# Reading a nanobody interface, one design at a time

The target is a eukaryotic ACB (acyl-CoA-binding) domain-containing protein, and the binder is a 123-residue nanobody.

Target sequence: MSAQSESFQKAVEDSKKLTSKPGPTELLELYALYKVGTGEDFSKATAPGMFDMKGKAKYNAWKKVAEEDKLTPEAAQAKYVELVEKLKGTYGYDANKVPETVGA

Starting nanobody: EVQLVESGGGVVQPGGSLRLSCAASGFSIDDYVLYWYRQAAGIERELIAAIDLFNIPDYVDSVKGRFTISRDNSENTMYLQMNSLRAEDTGLYYCARDAKEFRSLEPNKELIWGQGTLVTVSS

Predicted complex (target, then binder):
């Protein structure tokens, strides 16, 4: 498992404190960047079954980042940080908010 | 109030076509995975097609190549285009959505159902 930068760790926490929820495309991108950024091995991912549409969307997003974009964990962490900063601007951010699950 | 209302069912000859609509109210379809089920007399409901938020569909083998699921977010409506209809396609067709929004990214185990629209393929 690749080491996580302090900025990546902060971005993961910040992503749980947005005041409005991002759209599904943005959430899948966060999910995929998180999986690659934490060093999870896509070659060991279990393909989802028929009609598991959420699982398929998550799997395909992860596959794209891991195998098509071929991001290293370090590059994925950097892109995750960048995306979270953009989302904080678009959707609002409250450091005191009780965290919620977002794209992780 | 969340509602799904199917329409477009009717009587058609074998080999014919029908287009079913599923009009949604009380929620935005762009937040949810959507499904078509059908139920023939004496048989349990069968999932036949699903579509995610990105228009990626999945189908059972018996309808692949003949049926096309689609969605129009601006009209808050899902469709099922049914071509090359066969007698065994006769039944009550239901649309459904996941109980949870797609963006929760959590597995869904419950569905919200429409009322159904009848399709009869006369032999």
């Amino acid at each position: 498992m690749s080491a996580q930068s302090e900025s990546f760790q902060k971005a993961v926490e910040d992503s749980k404190k947005l005041t409005s929820k991002p759209g599904p495309t943005e959430l899948l991108e966060l999910y995929a960047l998180y999986k690659v950024g934490t060093g999870e091995d896509f070659s060991k991912a279990t393909a989802p079954g028929m009609f598991d549409m959420k699982g398929k969307a998550k799997y395909n997003a992860w596959k794209k980042v891991a195998e098509e974009d071929k991001l290293t964990p370090e590059a994925a962490q950097a892109k995750y940080v960048e995306l979270v900063e953009k989302l904080k601007g678009t959707y609002g951010y409250d450091a005191n908010k009780v965290p919620e699950t977002v794209g992780a | 109030e969340v509602q799904l209302v199917e329409s477009g069912g009717g009587v058609v000859q074998p080999g014919g076509s029908l287009r079913l609509s599923c009009a949604a109210s009380g929620f935005s379809i762009d937040d949810y995975v959507l499904y078509w089920y059908r139920q023939a007399a004496g048989i349990e409901r069968e999932l036949i097609a699903a579509i995610d938020l990105f228009n990626i569909p999945d189908y059972v083998d018996s309808v692949k190549g003949r049926f096309t699921i689609s969605r129009d977010n601006s009209e808050n409506t899902m469709y099922l285009q049914m071509n090359s209809l066969r007698a065994e396609d006769t039944g009550l067709y239901y649309c459904a959505r996941d109980a949870k929004e797609f963006r929760s990214l959590e597995p869904n185990k419950e569905l919200i159902w429409g009322q159904g629209t009848l399709v009869t393929v006369s032999s």

The site spans two stretches of the target, each running from a loop into a helix. One includes K21, P22 and G23, followed by the helical P24, T25, L27 and L28. The other includes M50 and F51, followed by the helical M53, K54, K56, A57 and K58. Together they offer hydrophobic side chains interspersed with lysines, which the nanobody meets mainly through its CDR2 and CDR3 loops.

Numbering runs sequentially along each chain, without an antibody scheme, and every mutation is in the binder. All structures and binding effects here are predicted by computation, not measured in a lab.

## Design 1: P57T

The binder's P57, in CDR2, only grazes the target's M53. The P57T variant's predicted affinity for the target increases, and the mutation is carried forward.

Threonine makes just as little contact. Elsewhere, the binder's L105 picks up the target's G103, and the binder's D58 leaves the target's M53. Removing proline may relax the backbone, though the contacts offer no clear explanation.

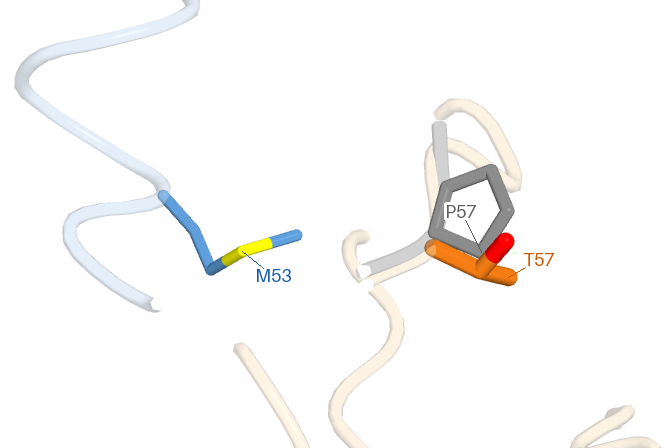
P57T beside the target's M53, with the old side chain in gray, the new one in orange and the target in blue. Dashes in these pictures mark polar contacts in a single prediction; the text follows the consensus of the predictions, so the two can differ.

## Design 2: D58Y

In CDR2, D58 rests against the target's M50 and F51, hydrogen-bonds to the F51 backbone and forms a salt bridge with K56. If the binder acquires D58Y, the complex is expected to be far less stable.

The variant has no reliable modelled pose, so there are no new contacts to inspect. A tyrosine ring may simply be too large for this spot.

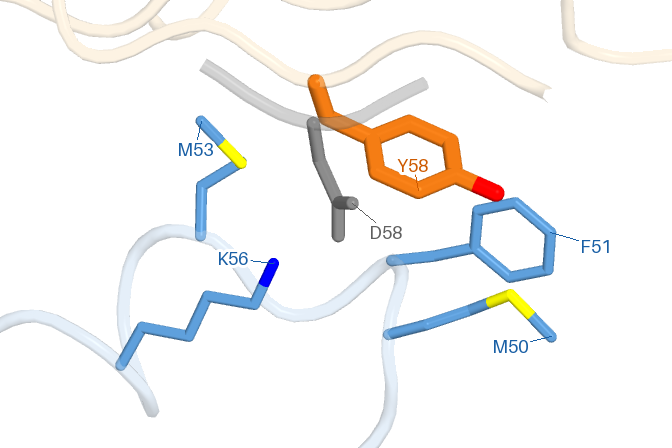
D58Y with the target's M50, F51, M53 and K56.

## Design 3: R103I

R103, in CDR3, lies against the target's K21 and P24. Introduce R103I and what you get is a decline in predicted binding.

Isoleucine keeps those contacts and adds the target's L27, so extra hydrophobic contact is not enough. Arginine's length and polar tip may suit the edge of this target loop better.

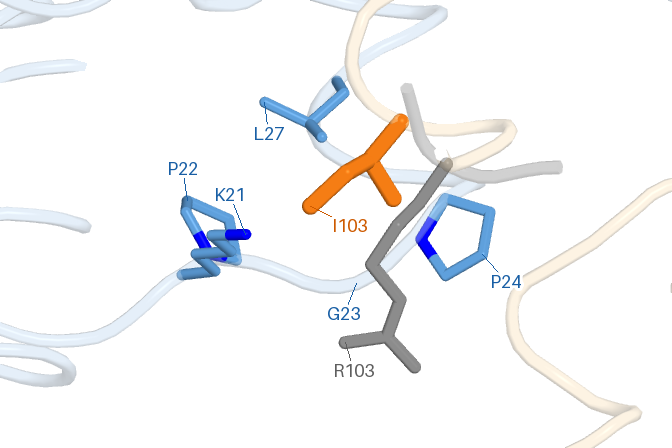
R103I with the target's K21, P22, G23, P24 and L27.

## Design 4: D58A

This mutation trims the binder's D58 to a methyl group, removing the carboxylate that pairs with the target's K56 and F51 backbone. The D58A variant gains predicted affinity, making P57T/D58A the best design so far.

Alanine loses the polar bonds but still touches the target's M50 and F51, while the binder's F102 gains contact with the target's L28. Stripping water from a charge beside hydrophobic residues is costly, and aspartate's bonds may not have repaid that cost. A small nonpolar residue would avoid it without tyrosine's bulk.

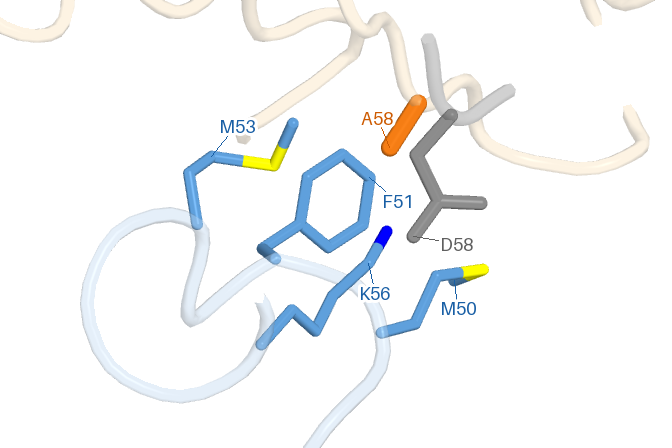
D58A with the target's M50, F51, M53 and K56.

## Design 5: L53V/I56T/Y59L

All three positions are in CDR2: L53 touches the target's P24, I56 touches its M53, and Y59 brushes its M50 and F51. The variant's computed affinity increases, and all three mutations join the best design so far.

Each new residue keeps the same partners. The binder's A58 now reaches the target's M53, and its R103 hydrogen-bonds to the target backbone at K21 and P22, while its V60 leaves the target's F51. Smaller side chains may let the nanobody settle differently, but this design cannot single out one mutation.

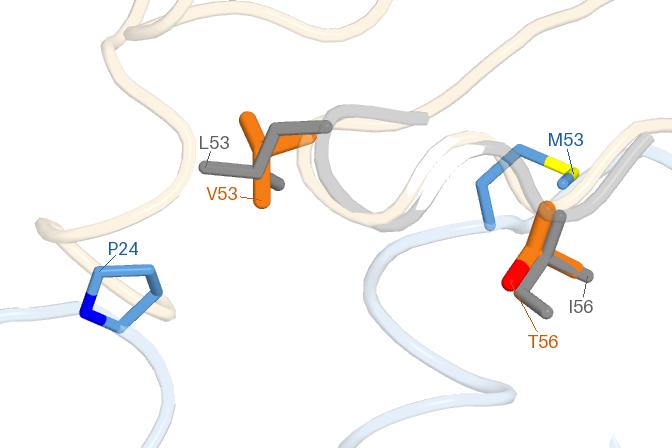
L53V and I56T with the target's P24 and M53.

## Design 6: E101W

E101, in CDR3, forms a salt bridge with the target's K21 and uses its backbone to hydrogen-bond to K54. With E101W, the complex is predicted to be far less stable.

The pose shifts. Tryptophan takes over the target's P24, L28, K54 and A57, and the binder's F102 loses L28, K54 and A57. The new ring apparently displaces its neighbor while also giving up the salt bridge.

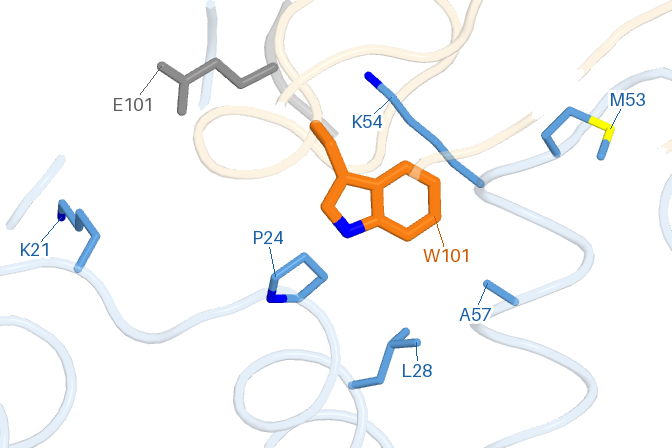
E101W with the target's K21, P24, L28, K54 and A57.

## Design 7: F54W

The binder's F54, in CDR2, sits on the target's P24 and L28. Introduce F54W and predicted binding declines.

Tryptophan keeps both, reaches the target's A57 and hydrogen-bonds to T25, but the binder's A58 loses the target's M53. The larger ring may gain its contacts at the expense of the fit elsewhere in CDR2.

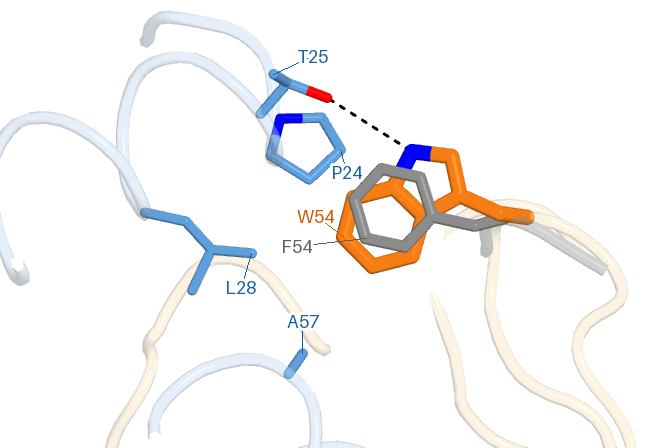
F54W with the target's P24, T25, L28 and A57.

## Design 8: D30S/V53I/R103Y

The binder's D30, in CDR1, has no lasting target contact, and its V53 touches the target's P24. Its R103 hydrogen-bonds to the target backbone at K21 and P22 while lying along K21, G23, P24 and L27. The triple variant loses a great deal of predicted affinity.

S30 and I53 behave like the residues they replace. Y103 touches the target's K21 and L27 and hydrogen-bonds to K21, but lacks arginine's bonds to the backbone. That makes R103Y the main suspect, although three mutations arrive together.

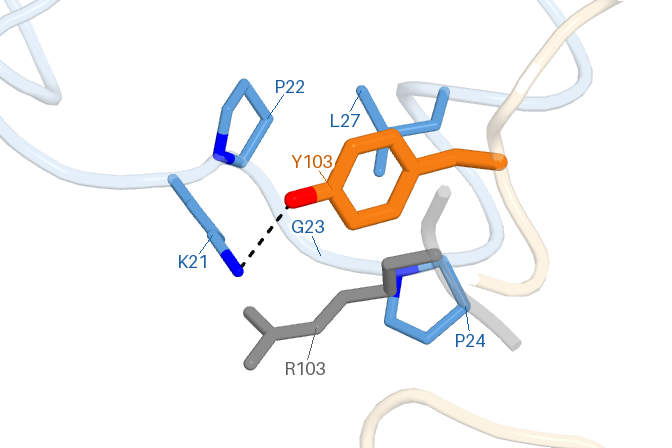
R103Y with the target's K21, P22, G23, P24 and L27.

## Design 9: Y35A/F54Q/F102L

Three binder aromatics change at once. Y35, in CDR1, skims the target's F51; F54 covers its P24 and L28; and F102, in CDR3, contacts its P24, L28, K54 and A57. The variant's predicted affinity decreases sharply.

No dependable pose emerges. Losing both rings over P24 and L28 plausibly weakens the hydrophobic center of the interface, but the individual effects cannot be separated.

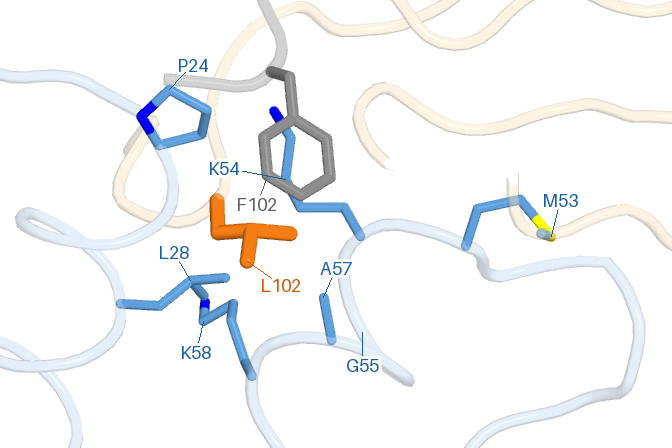
F102L, with the variant laid onto the earlier design's pose, near the target's P24, L28, K54 and A57.

## Design 10: F102L/R103Y/S104V

In this run of CDR3, F102 bridges the site's two helices, R103 holds the target backbone at K21 and P22, and S104 hydrogen-bonds to the target's K54. Assuming the binder acquires all three mutations, the modelled complex will be far less stable.

L102 and Y103 touch only the target's L27, and V104 scarcely reaches its K58. The target's K54 gains a salt bridge to the binder's D98 but loses its bonds to positions 104 and 106. The loop seems to rearrange, with no one mutation clearly responsible.

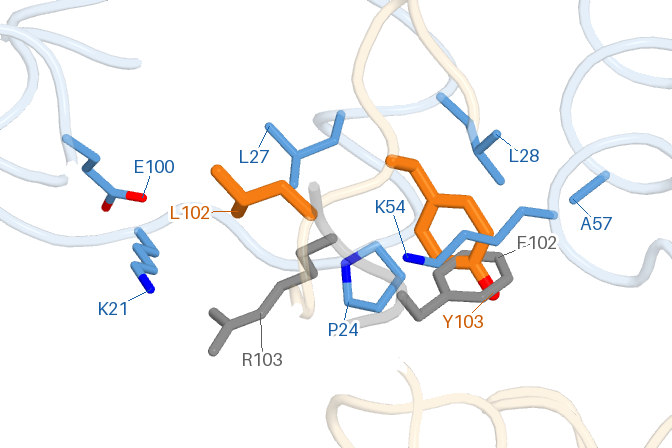
R103Y and F102L with the target's K21, P24, L27, L28, K54 and A57.

## Design 11: L59Y

The binder's L59 makes only glancing contact with the target's M50 and F51. Restore the starting tyrosine with L59Y and you get essentially no shift in predicted binding. The best design so far keeps leucine.

Tyrosine is equally peripheral. This suggests that the gain in design 5 comes from L53V, I56T or both.

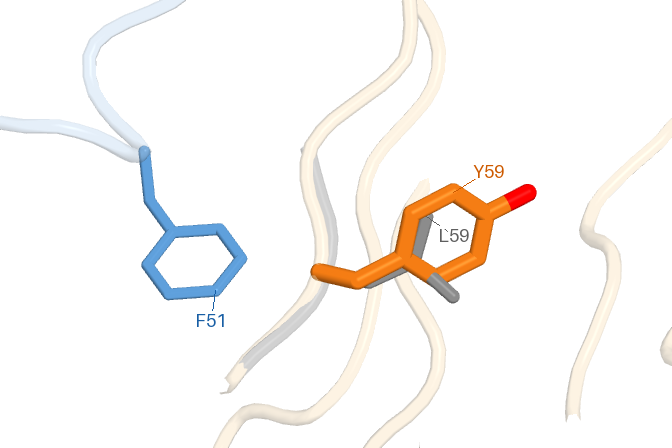
L59Y beside the target's F51.

## Design 12: Y35R/F54I/R103K

The binder's Y35 grazes the target's F51, its F54 covers P24 and L28, and its R103 follows the target from K21 to L27. This variant loses much of its computed affinity.

I54 still touches P24 and L28, but neither R35 nor K103 holds a target contact. The binder's E101 loses the target's K21 and K54, and F102 loses A57. New contacts from the binder's T56 and V60 to the target's K56 and F51 do not compensate. Lysine's detachment hints that position 103 needs more than positive charge, though the other mutations may contribute.

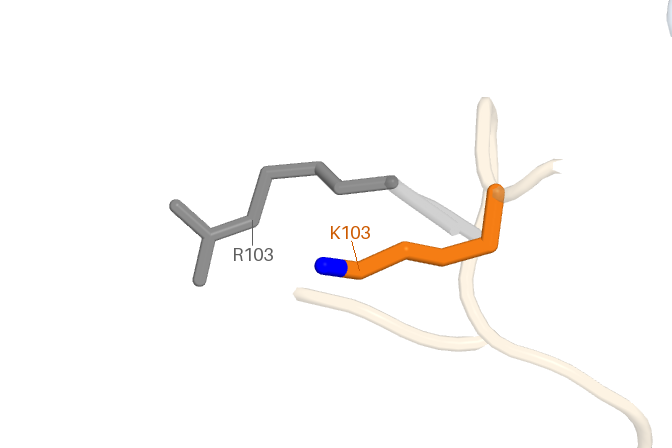
R103K, with the old binder laid onto the new pose and no target residue close enough to draw.

## Design 13: R103Y

Here tyrosine alone replaces the arginine that hydrogen-bonds to the target backbone at K21 and P22. The R103Y variant's predicted affinity decreases steeply.

As in design 8, tyrosine bonds to the target's K21 and touches K21 and L27, giving up the backbone bonds along with G23 and P24. This mutation is therefore enough for a large predicted loss. A rigid ring probably cannot follow the loop as a flexible arginine does.

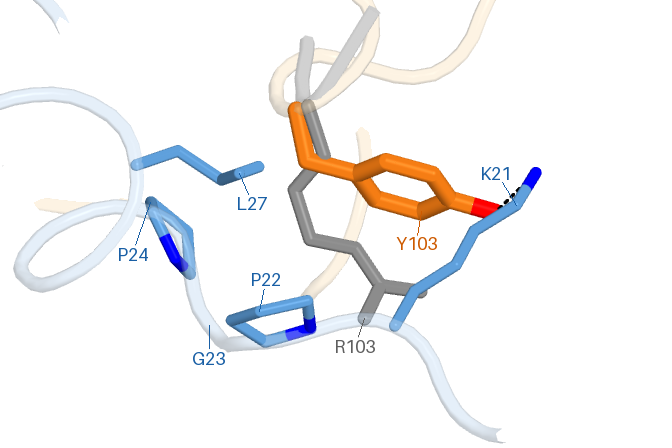
R103Y with the target's K21, P22, G23, P24 and L27.

## Design 14: L105I

L105, in CDR3, nestles against the target's L27, L28 and K58, and its backbone hydrogen-bonds to K58. With L105I, the complex is expected to be far less stable.

Isoleucine leaves those partners for the target's V102, and CDR3's hydrogen bonds to the target's K54 are reshuffled. The binder's E101 also loses its salt bridge. Isoleucine branches closer to the backbone than leucine, which may be enough to redirect the loop.

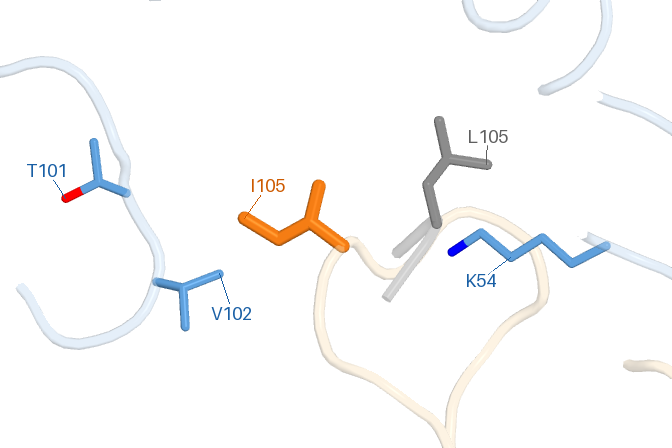
L105I, with the old binder laid onto the new pose, near the target's K54, T101 and V102.

## Design 15: R103I

The mutation from design 3 returns, now in a binder whose R103 hydrogen-bonds to the target backbone. Introduce R103I here and the result is again a decline in predicted binding.

Isoleucine touches the target's K21, P24 and L27, but its side chain cannot donate hydrogen bonds. The binder's F102 also loses the target's L28. In both backgrounds, a short hydrophobic residue seems a poor substitute for arginine's reach and polarity.

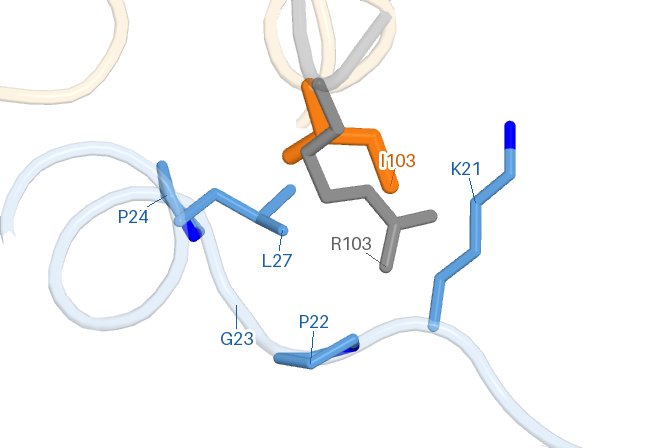
R103I with the target's K21, P22, G23, P24 and L27.

## Design 16: E101R

This mutation reverses the charge of the binder's E101, the salt-bridge partner of the target's K21. The E101R variant loses predicted affinity.

The backbone hydrogen bond to the target's K54 survives, but a positive charge now sits near K21. Repulsion likely explains the loss, which is milder than with the pose-shifting tryptophan.

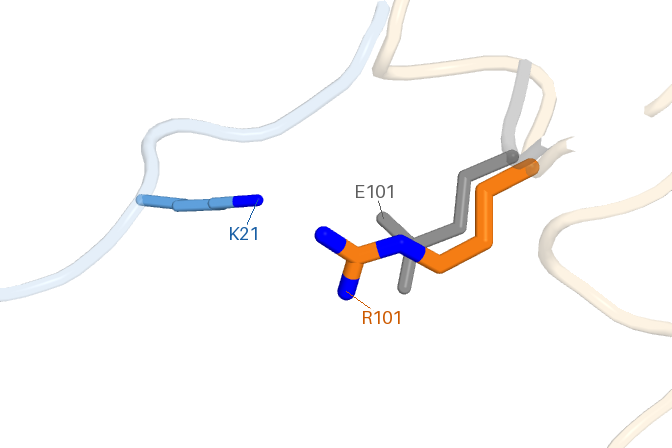
E101R beside the target's K21.

## Design 17: S104G

The binder's S104 hydrogen-bonds to the target's K54 from within CDR3. The S104G variant's modelled affinity decreases.

Glycine makes no persistent contact, and the binder's E101, F102 and R103 lose the target's K21, L28 and G23, respectively. Serine may help position the whole loop, both through its hydrogen bond and by being less flexible than glycine.

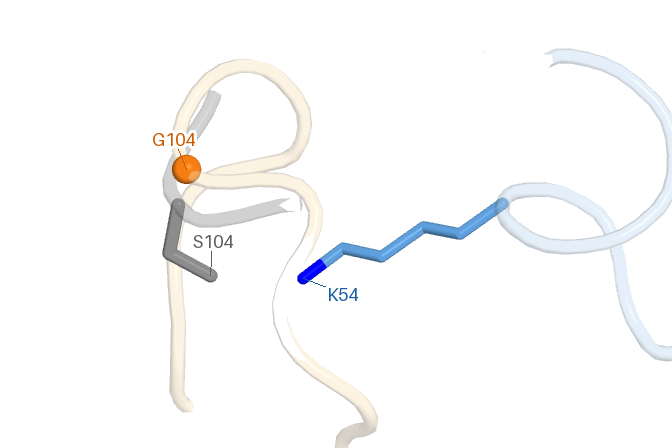
S104G beside the target's K54.

## Design 18: F102D

The ring of the binder's F102 lies among the target's P24, L28, K54 and A57. If the binder acquires F102D, the complex is predicted to be far less stable.

Aspartate forms a salt bridge with K54 but abandons the other partners. The binder's E101 loses its own salt bridge, and R103 loses its bonds to the target backbone. A new charge pair apparently cannot replace a ring spanning this largely hydrophobic patch.

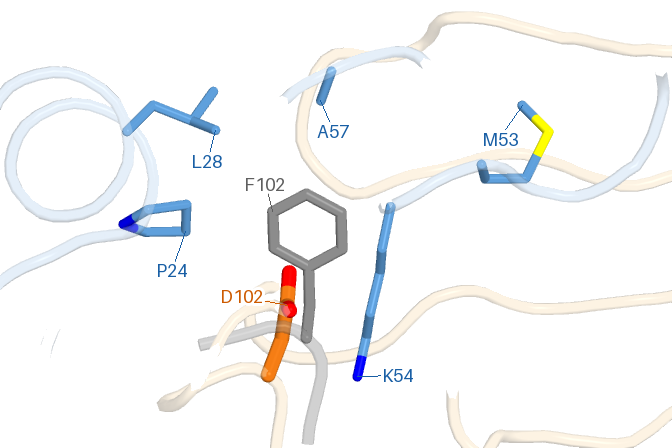
F102D with the target's P24, L28, M53, K54 and A57.

## What this target wants from a binder

The best design overall is design 5, which carries L53V/I56T/P57T/D58A/Y59L. Its predicted binding is far better than that of the start, and its interface is modelled with confidence.

Final sequence: EVQLVESGGGVVQPGGSLRLSCAASGFSIDDYVLYWYRQAAGIERELIAAIDVFNTTALVDSVKGRFTISRDNSENTMYLQMNSLRAEDTGLYYCARDAKEFRSLEPNKELIWGQGTLVTVSS

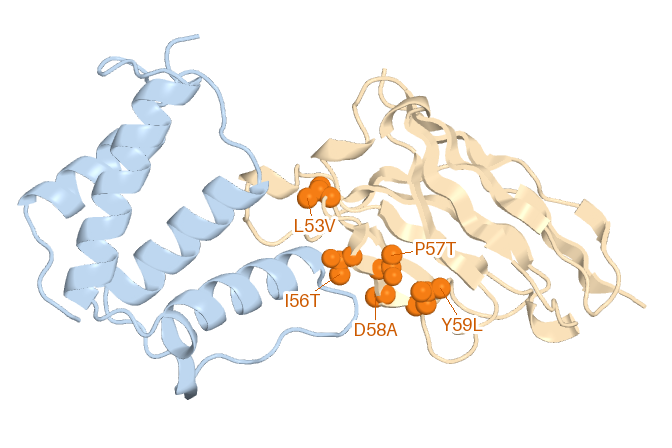
The whole final complex, with the target in pale blue, the binder in pale orange and side chains that differ from the start as orange spheres.

In CDR3, the predictions favor keeping a specific run of side chains. Position 101 suits an acidic residue facing the target's K21, and 102 a phenylalanine spanning the two helices. Position 103 suits an arginine that reaches the target backbone at K21 and P22. Serine at 104 bonds to the target's K54, and leucine at 105 fits against its L27, L28 and K58.

In CDR2, they favor phenylalanine at 54 over the target's P24 and L28, threonine over proline at 57, and a small nonpolar residue at 58 against the target's M50, F51 and M53. Valine at 53 and threonine at 56 are supported only in combination, while 59 accepts leucine or tyrosine.

The predictions argue against bulky rings at binder positions 58, 101 and 103, a larger ring at 54, positive charge at 101, negative charge at 102, glycine at 104 and isoleucine at 105. Above all, they favor preserving the fit of neighboring residues over adding a new hydrogen bond or salt bridge.